User: Which surface of Holliday junction resolvase from Bacillaceae does this nanobody cover?

Target: MIQLTIPGKPVPAVRMTQKSMYKNKYAQRYLLYKRKVGWIAKQHMKGKPIEGHVGVKLTHYIHGNRADIDNLFKGVTDALNKIVYKDDRQVKHMESRITPCKKEEQRTEIEIYELDSYGNIAN

Starting nanobody: QVQLQESGGGLVQAGGSLRLSCTTSGFTSGIYIISWFRQAPGEEREFVGAINWKGDITDYADSVEGRFTISRDNAKNTFYLQMNSLKTEDTAVYYCAREDLTLSDLDGPFGPDVWGQGTQVTVSS

The predicted pose of the binder on its target:
């Protein structure tokens, strides 16, 4: 099992094209966040990506206004691609939740676990 | 040829401040990120923070948030890492790095394409 904490306000995925990276501040913010997530994950991996199926559990701690939970989940799982797993199609179980918190406590808690051939958590 | 050169490292007492520079050369117009990293002896390289090419969007590691600030020179050739309230734990070789976003896999892993040589920062108690 891999456990990670991504500090700071959770940032939802934004459609990434060459034009959007150049013109869209939300895309630029997401890009920097995606790179932060990727580096934190890379430091924890110490090795090659997981080859088999995985489950992903995310808890997003957000103060105030909510973001679309689907885009929050996508934002993190895309950032982990080719670092924790080779392909996000390896993700066969997912759980995502938004939890209210104080502004200074905003973060995303990430759990990644391997699945056996029946889709259960591997021992 | 794109090059980055760090400068401004040195010895400083705990609680003090130090400003690092990352001078860029050979950059063409484009979309990129400048990131700062640090590496203590026997440790892996640690992300410190990043800034977009325009200099107006930043993000930081939790360990430095509120103490370090990344900024860009108005002439757009130099990026800075302002380090305040320094702790002995901040002792490391500091690197700046660039990721060219026109060449990056947008759905792929983090990958700077150019690294500086590093500058030593030593914080004494």
């Amino acid at each position: 099992m891999i456990q990670l904490t991504i500090p700071g306000k959770p940032v939802p995925a934004v459609r990434m094209t060459q034009k959007s990276m150049y013109k869209n501040k939300y895309a630029q913010r997401y890009l920097l966040y995606k790179r932060k997530v990727g580096w934190i994950a890379k430091q924890h991996m110490k090795g090659k990506p997981i080859e088999g199926h995985v489950g992903v559990k995310l808890t997003h701690y957000i103060h105030g206004n909510r973001a679309d939970i689907d885009n929050l989940f996508k934002g993190v799982t895309d950032a982990l691609n080719k670092i924790v797993y080779k392909d996000d199609r390896q993700v066969k179980h997912m759980e995502s939740r938004i939890t209210p918190c104080k502004k200074e406590e905003q973060r995303t808690e990430i759990e990644i676990y391997e699945l056996d051939s029946y889709g259960n958590i591997a021992n | 040829q794109v090059q980055l050169q760090e400068s401004g490292g040195g010895l400083v007492q705990a609680g003090g401040s130090l400003r690092l520079s990352c001078t860029t050369s050979g950059f063409t117009s484009g979309i990129y990120i400048i990131s700062w990293f640090r590496q203590a002896p026997g440790e892996e390289r640690e992300f410190v923070g990043a800034i977009n090419w325009k200099g107006d969007i930043t993000d930081y590691a939790d360990s430095v948030e509120g103490r370090f600030t990344i900024s860009r020179d108005n002439a757009k050739n130099t990026f800075y890492l302002q380090m305040n309230s320094l702790k002995t734990e901040d002792t490391a070789v500091y690197y700046c790095a660039r990721e060219d976003l026109t060449l990056s896999d947008l759905d792929g892993p983090f990958g700077p394409d150019v690294w500086g040589q590093g500058t030593q920062v030593t914080v004494s108690s």

Expert: It covers a mostly helical face where basic target residues, including K25, R29, K34, R35 and K36, lie among the hydrophobic M21, Y22, L31, L32 and W39. All three CDR loops and part of the framework make contact. Every structure and outcome here is computationally predicted rather than measured. Numbering is sequential along each chain, with no antibody scheme.

User: In the binder, CDR2's D56 forms a salt bridge with target K25. CDR3's L106 rests against target M16 and M21, with a backbone hydrogen bond to K34. What does D56W/L106F do?

Expert: This candidate ranks far lower than the start. No reliable pose emerges, so its contacts are unknown. Losing a charge pair or adding two bulky rings could be responsible.

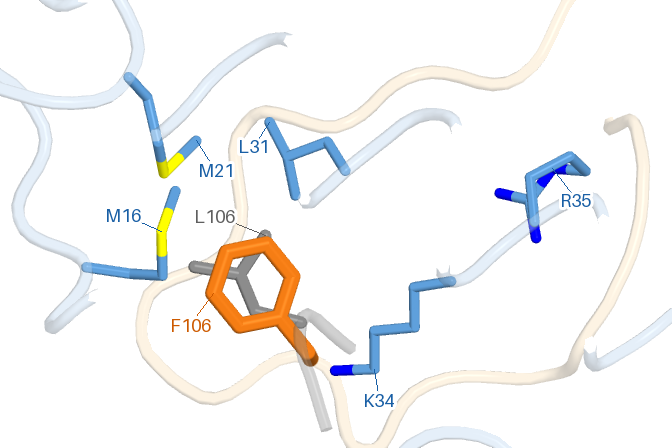
L106F is shown near target M16, M21 and K34, with the old side chain gray, the new one orange and target residues blue. In every panel, a dashed line is a polar contact in that particular model; the text follows the consensus of the predictions, so the two can differ.

User: What about W53V/G108D? W53 in CDR2 lies against target M21, Y22 and Q28, while G108 in CDR3 grazes target R35, N81 and K82.

Expert: The pair is expected to reduce affinity. The binder's placement is uncertain, but valine would cover less surface than tryptophan, and aspartate may restrict a loop shape that glycine allows.

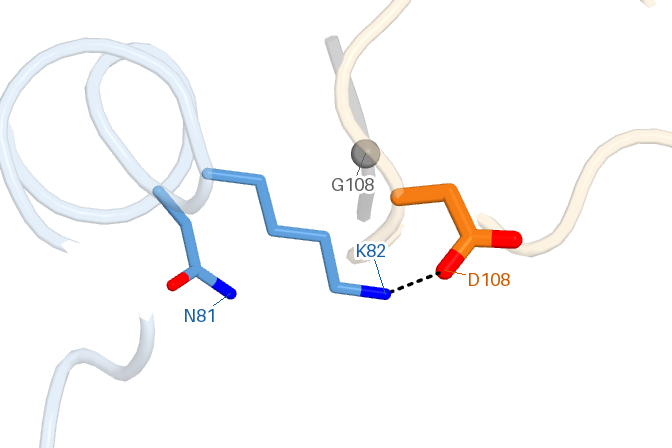
G108D is shown beside target N81 and K82.

User: In CDR3, E99 makes a salt bridge with target R35, and L101 touches target M21 and L31. How does E99I/L101F fare?

Expert: It is predicted to destabilize the complex severely, and yields no dependable pose. Isoleucine cannot balance the arginine's charge, a plausible cause, though this candidate cannot separate the changes.

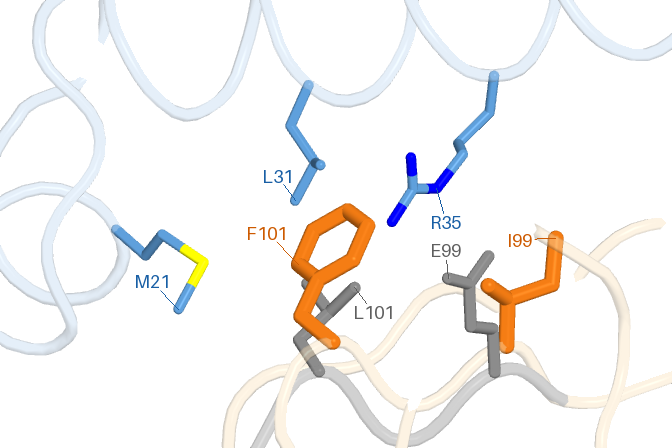
E99I/L101F is overlaid on the earlier pose with target M21, L31 and R35.

User: And I33E/F110W? CDR1's I33 sits against target L31, L32 and R35, and CDR3's F110 against target R35 and W39.

Expert: That ranks lower. Without a trustworthy structure, the reasons are conjecture: glutamate may be costly to bury beside leucines, and tryptophan may be too large.

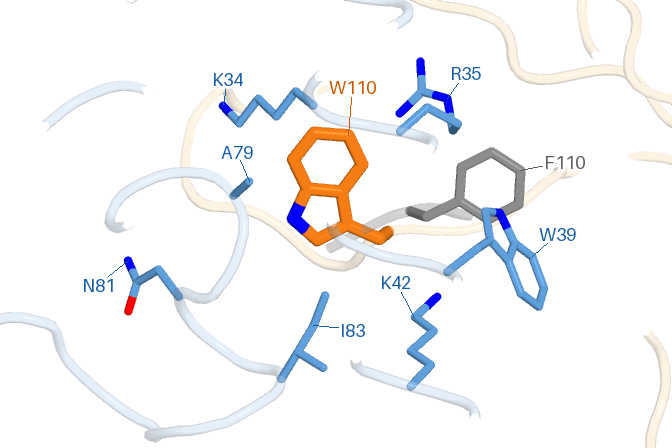
F110W is shown among target R35, W39, K42 and I83.

User: CDR2's T58 hydrogen-bonds through its backbone to target R29. What happens with T58D/E99W, which also replaces the acidic partner of target R35?

Expert: The combination is predicted to be damaging, so the start remains the running best. No clear binding mode appears, and losing the salt bridge is again a possible explanation.

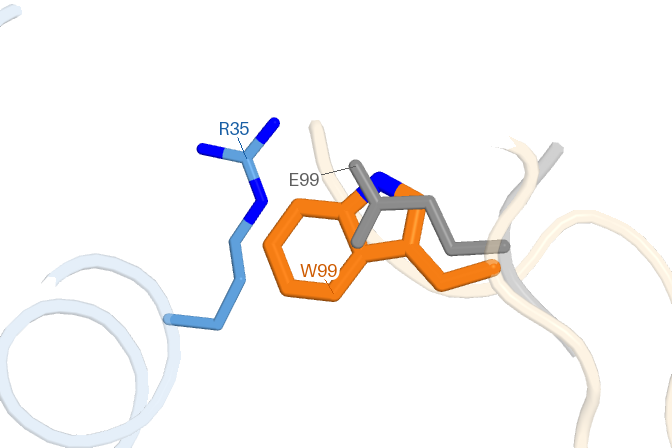
E99W is overlaid on the earlier pose beside target R35.

User: T58V/S104K changes that same threonine, along with a CDR3 serine that only brushes target R35. How does it compare?

Expert: It is expected to enhance affinity greatly and becomes the running best. V58 keeps the backbone bond to target R29, while K104 sits near target R35, a pairing that would normally repel. Binder F47 and L101 gain backbone hydrogen bonds to target Q43 and Q18 respectively, and binder A50 meets target L32. Binder R45, N52 and P109 each lose a contact. The local chemistry does not explain the gain. A broader resettling might, but neither change can take the credit alone.

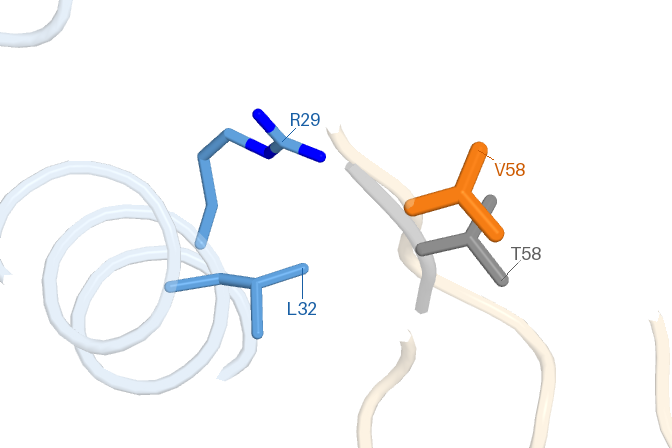
T58V is shown with target R29 and L32.

User: Building on that design, what does V58T/L106E do? Binder V58 bonds to target R29, and binder L106 still lies against target M16 and M21.

Expert: It ranks lower than the running best. The pose shifts, neither new residue holds a consistent contact, and binder L103 leaves target Q18. A carboxylate probably suits the methionine patch poorly.

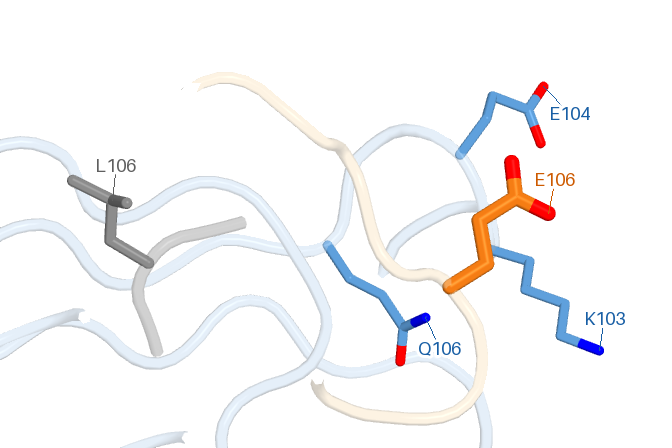
L106E is shown with target K103, E104 and Q106, with the old binder overlaid on the new pose.

User: CDR2's D59 now forms salt bridges with target R29 and K36, while binder I33 touches target L31, L32 and R35. What is the prediction for I33M/D59M?

Expert: A large drop in affinity is expected. M33 retains only target R35, and M59 lies along target L32, Y33 and K36 without either salt bridge. The new nonpolar contacts apparently cannot repay the lost charge pairs and leucine packing.

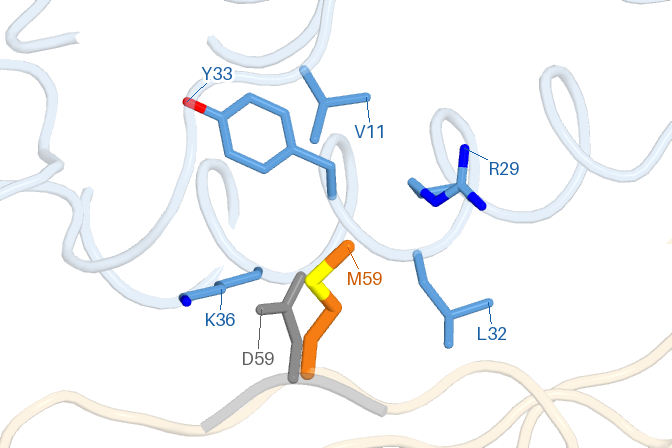
D59M is shown among target R29, L32, Y33 and K36.

User: How about V58T/D107Y? Binder V58 has its backbone bond to target R29, and CDR3's D107 pairs with target K34.

Expert: This candidate is predicted to be highly damaging. T58 only skims target L32, and Y107 hardly reaches target K34. Removing the acid opposite that lysine is a likely contributor.

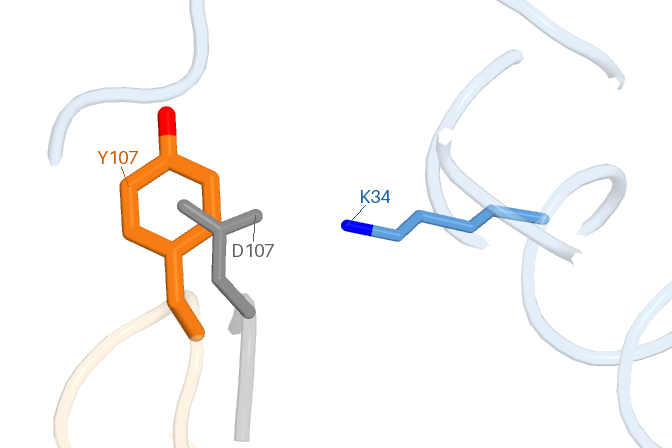
D107Y is shown beside target K34.

User: D56W/E99A replaces the binder's salt-bridge partners for target K25 and R35. Where does it rank?

Expert: Far lower, and the binder cannot be placed with confidence. Neither replacement carries a negative charge, which presumably matters on such a basic face.

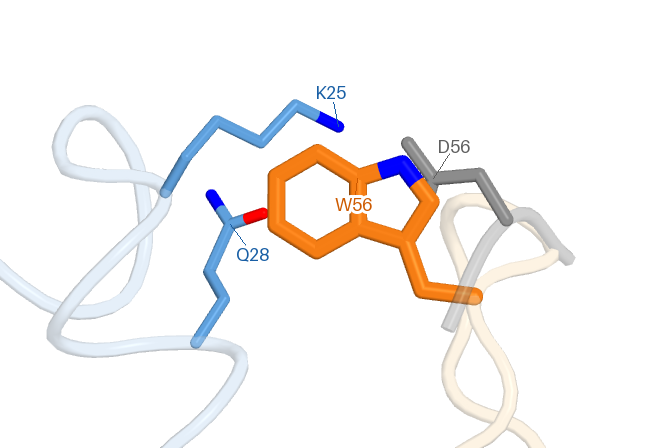
D56W is overlaid on the earlier pose with target K25 and Q28.

User: In the running best, binder F110 nestles among target R35, G38, W39, K42 and I83, and its CDR3 neighbor P112 touches target W39. What about F110H/P112E?

Expert: It is predicted to destabilize the complex. H110 reaches only target R35, although E112 keeps contact with target W39 and adds a hydrogen bond to it. The smaller, more polar histidine probably fills the site less well than phenylalanine.

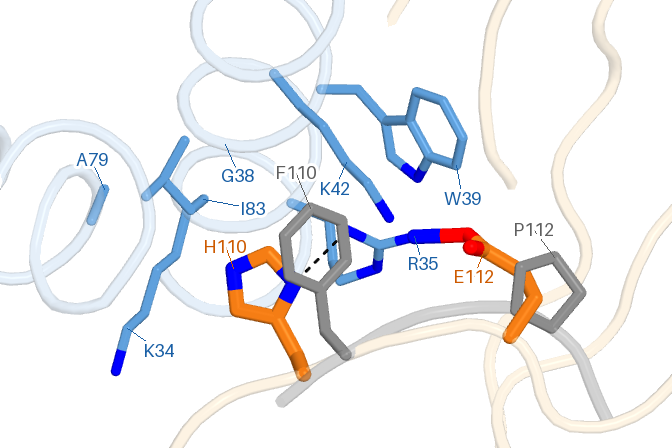
F110H/P112E is shown with target R35, G38, W39, K42 and I83.

User: In CDR2, A50 touches target L32, and V58 bonds to target R29. What follows from A50Y/V58D?

Expert: Predicted affinity falls sharply. Y50 contacts target L32 and K36 and hydrogen-bonds to that leucine's backbone, but D58 has no stable contact, and binder F47 loses target K36 and Q43. Tyrosine may crowd its framework neighbor, or aspartate may unsettle CDR2.

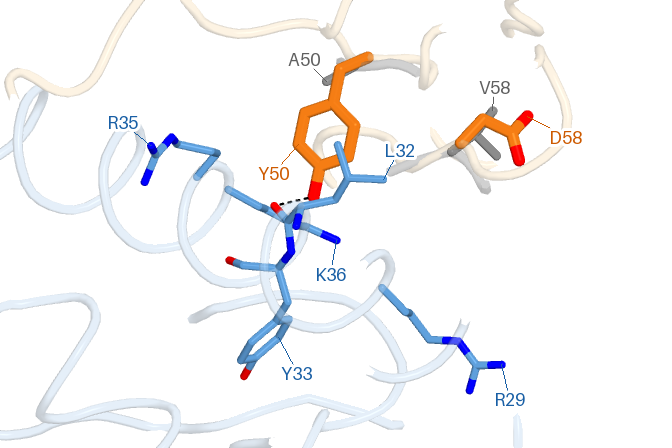
A50Y/V58D is shown near target R29, L32 and K36.

User: And V58Y/D59G? Both original binder residues engage target R29, and the aspartate also pairs with target K36.

Expert: It ranks much lower, with no well-defined pose. Glycine cannot form the salt bridges and may loosen the backbone, while the tyrosine's part is unclear.

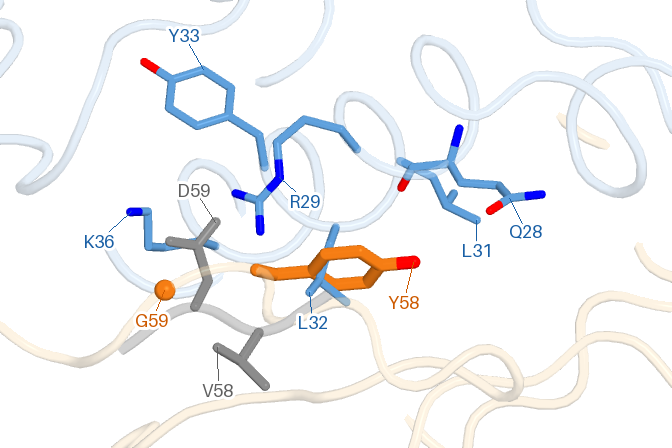
V58Y/D59G is overlaid on the earlier pose near target R29, L32 and K36.

User: E99D/L106P shortens the acid facing target R35 and replaces the leucine on target M16 and M21. How does it do?

Expert: It is predicted to destabilize the complex strongly. D99 keeps the salt bridge, but P106 makes no lasting contact, and binder L101 and L103 lose their backbone bonds to target Q18. Proline, which is rigid and lacks an amide hydrogen, may distort CDR3.

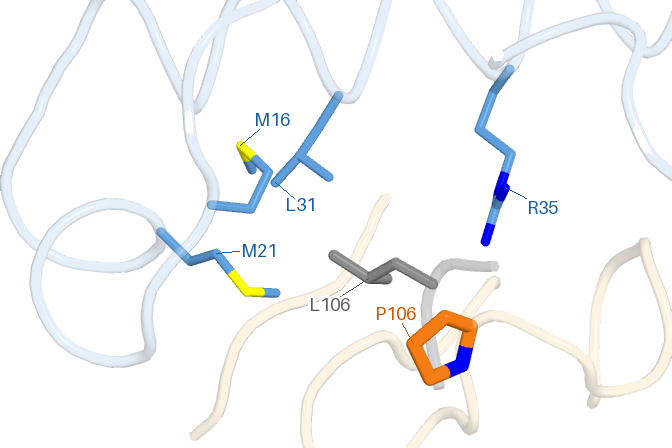
L106P is shown with target M16, M21, L31 and R35.

User: What about the same shorter acid in E99D/L103G? CDR3's L103 leans on target Q18 and bonds to it through the backbone.

Expert: The pair is predicted to be tolerated, ranking about level, and the running best stays. D99 still pairs with target R35, and G103 keeps the backbone bond, which needs no side chain. Binder K104 also bonds to target Q18 and no longer sits close to target R35. This suggests that proline is the main problem in the previous candidate.

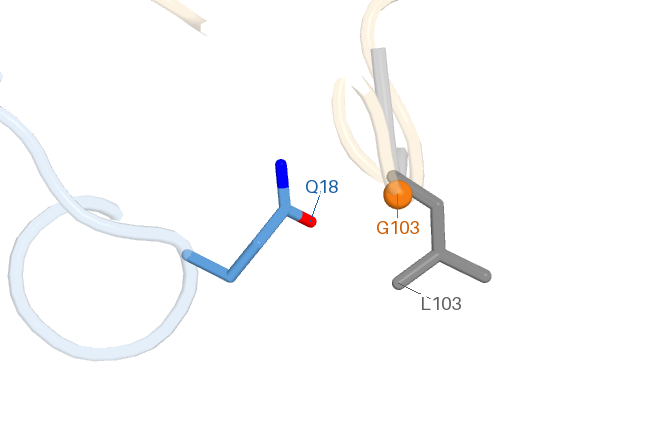
L103G is shown beside target Q18.

User: Binder L101 touches target L31 and has a backbone bond to target Q18, as binder V58 does to target R29. What does V58T/L101F give?

Expert: It is predicted to be advantageous and becomes the running best. Both backbone bonds persist, and F101 now lies against target R35 as well as L31. Binder I31 gains contact with target Q18, while binder W53 loses target M21 and binder L103 stops packing against target Q18. The aromatic ring may help by covering the arginine, though the changes are not isolated. L101F also appears in E99I/L101F, so that earlier loss more likely reflects the missing acid, albeit in a different background.

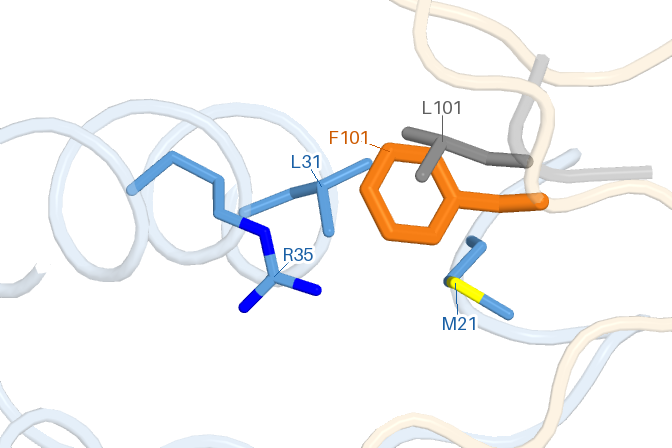
L101F is shown with target M21, L31 and R35.

User: From there, how does W53D/K54M fare? In CDR2, W53 presses against target Y22 and Q28, which binder K54 touches only lightly.

Expert: It is expected to reduce affinity substantially. D53 just grazes target Q28, M54 has no persistent contact, and the framework loses its salt bridge to target K46 and hydrogen bond to target Q43. As with W53V/G108D, losing the broad aromatic surface is a plausible cause.

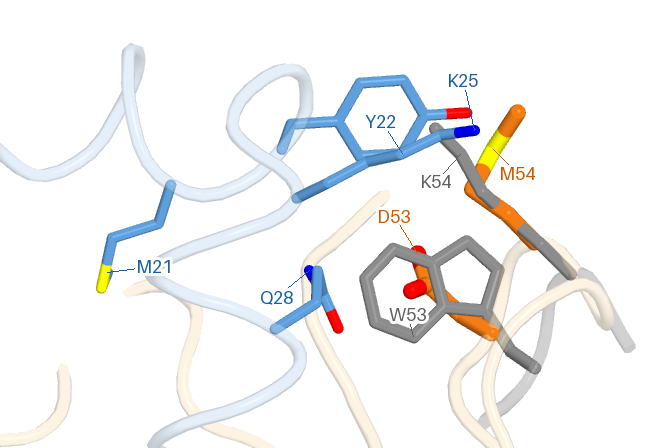
W53D/K54M is shown near target M21, Y22, K25 and Q28.

User: Which design is best overall?

Expert: The one carrying L101F/S104K, with position 58 back to its original threonine. It ranks far higher than the start, and its interface is predicted with confidence.

Final nanobody: QVQLQESGGGLVQAGGSLRLSCTTSGFTSGIYIISWFRQAPGEEREFVGAINWKGDITDYADSVEGRFTISRDNAKNTFYLQMNSLKTEDTAVYYCAREDFTLKDLDGPFGPDVWGQGTQVTVSS

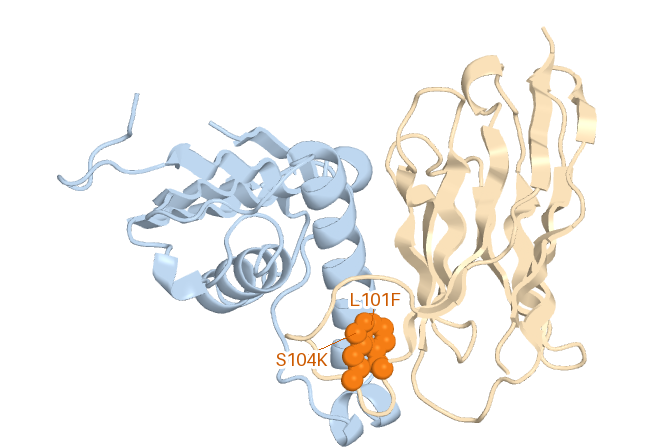
The whole final complex is shown with the target pale blue, the binder pale orange and the side chains of L101F/S104K as orange spheres.

User: What does this target want from a binder?

Expert: The predictions favor acids facing its basic residues: binder D56 opposite target K25, binder D59 opposite target R29 and K36, and glutamate or aspartate at binder position 99 opposite target R35. Binder D107 also seems worth keeping.

Between those charges, they favor hydrophobic side chains. Binder I33 covers target L31 and L32, binder W53 covers target Y22, and binder L106 covers target M16 and M21. Binder F101 and F110 both meet target R35, with the latter extending to target W39. Lysine at binder position 104 belongs to the best design, although its contacts do not explain why. Threonine or valine can serve at binder position 58, and position 103 appears to tolerate glycine.

Because the changes come in pairs, these preferences are inferences. The predictions argue against removing the paired acids, shrinking the aromatics at binder positions 53 and 110, adding bulk at 50, or putting charge or proline at 106. Nor do they favor adding acids indiscriminately: despite the target's basic face, every candidate with an acid at a new position ranks lower.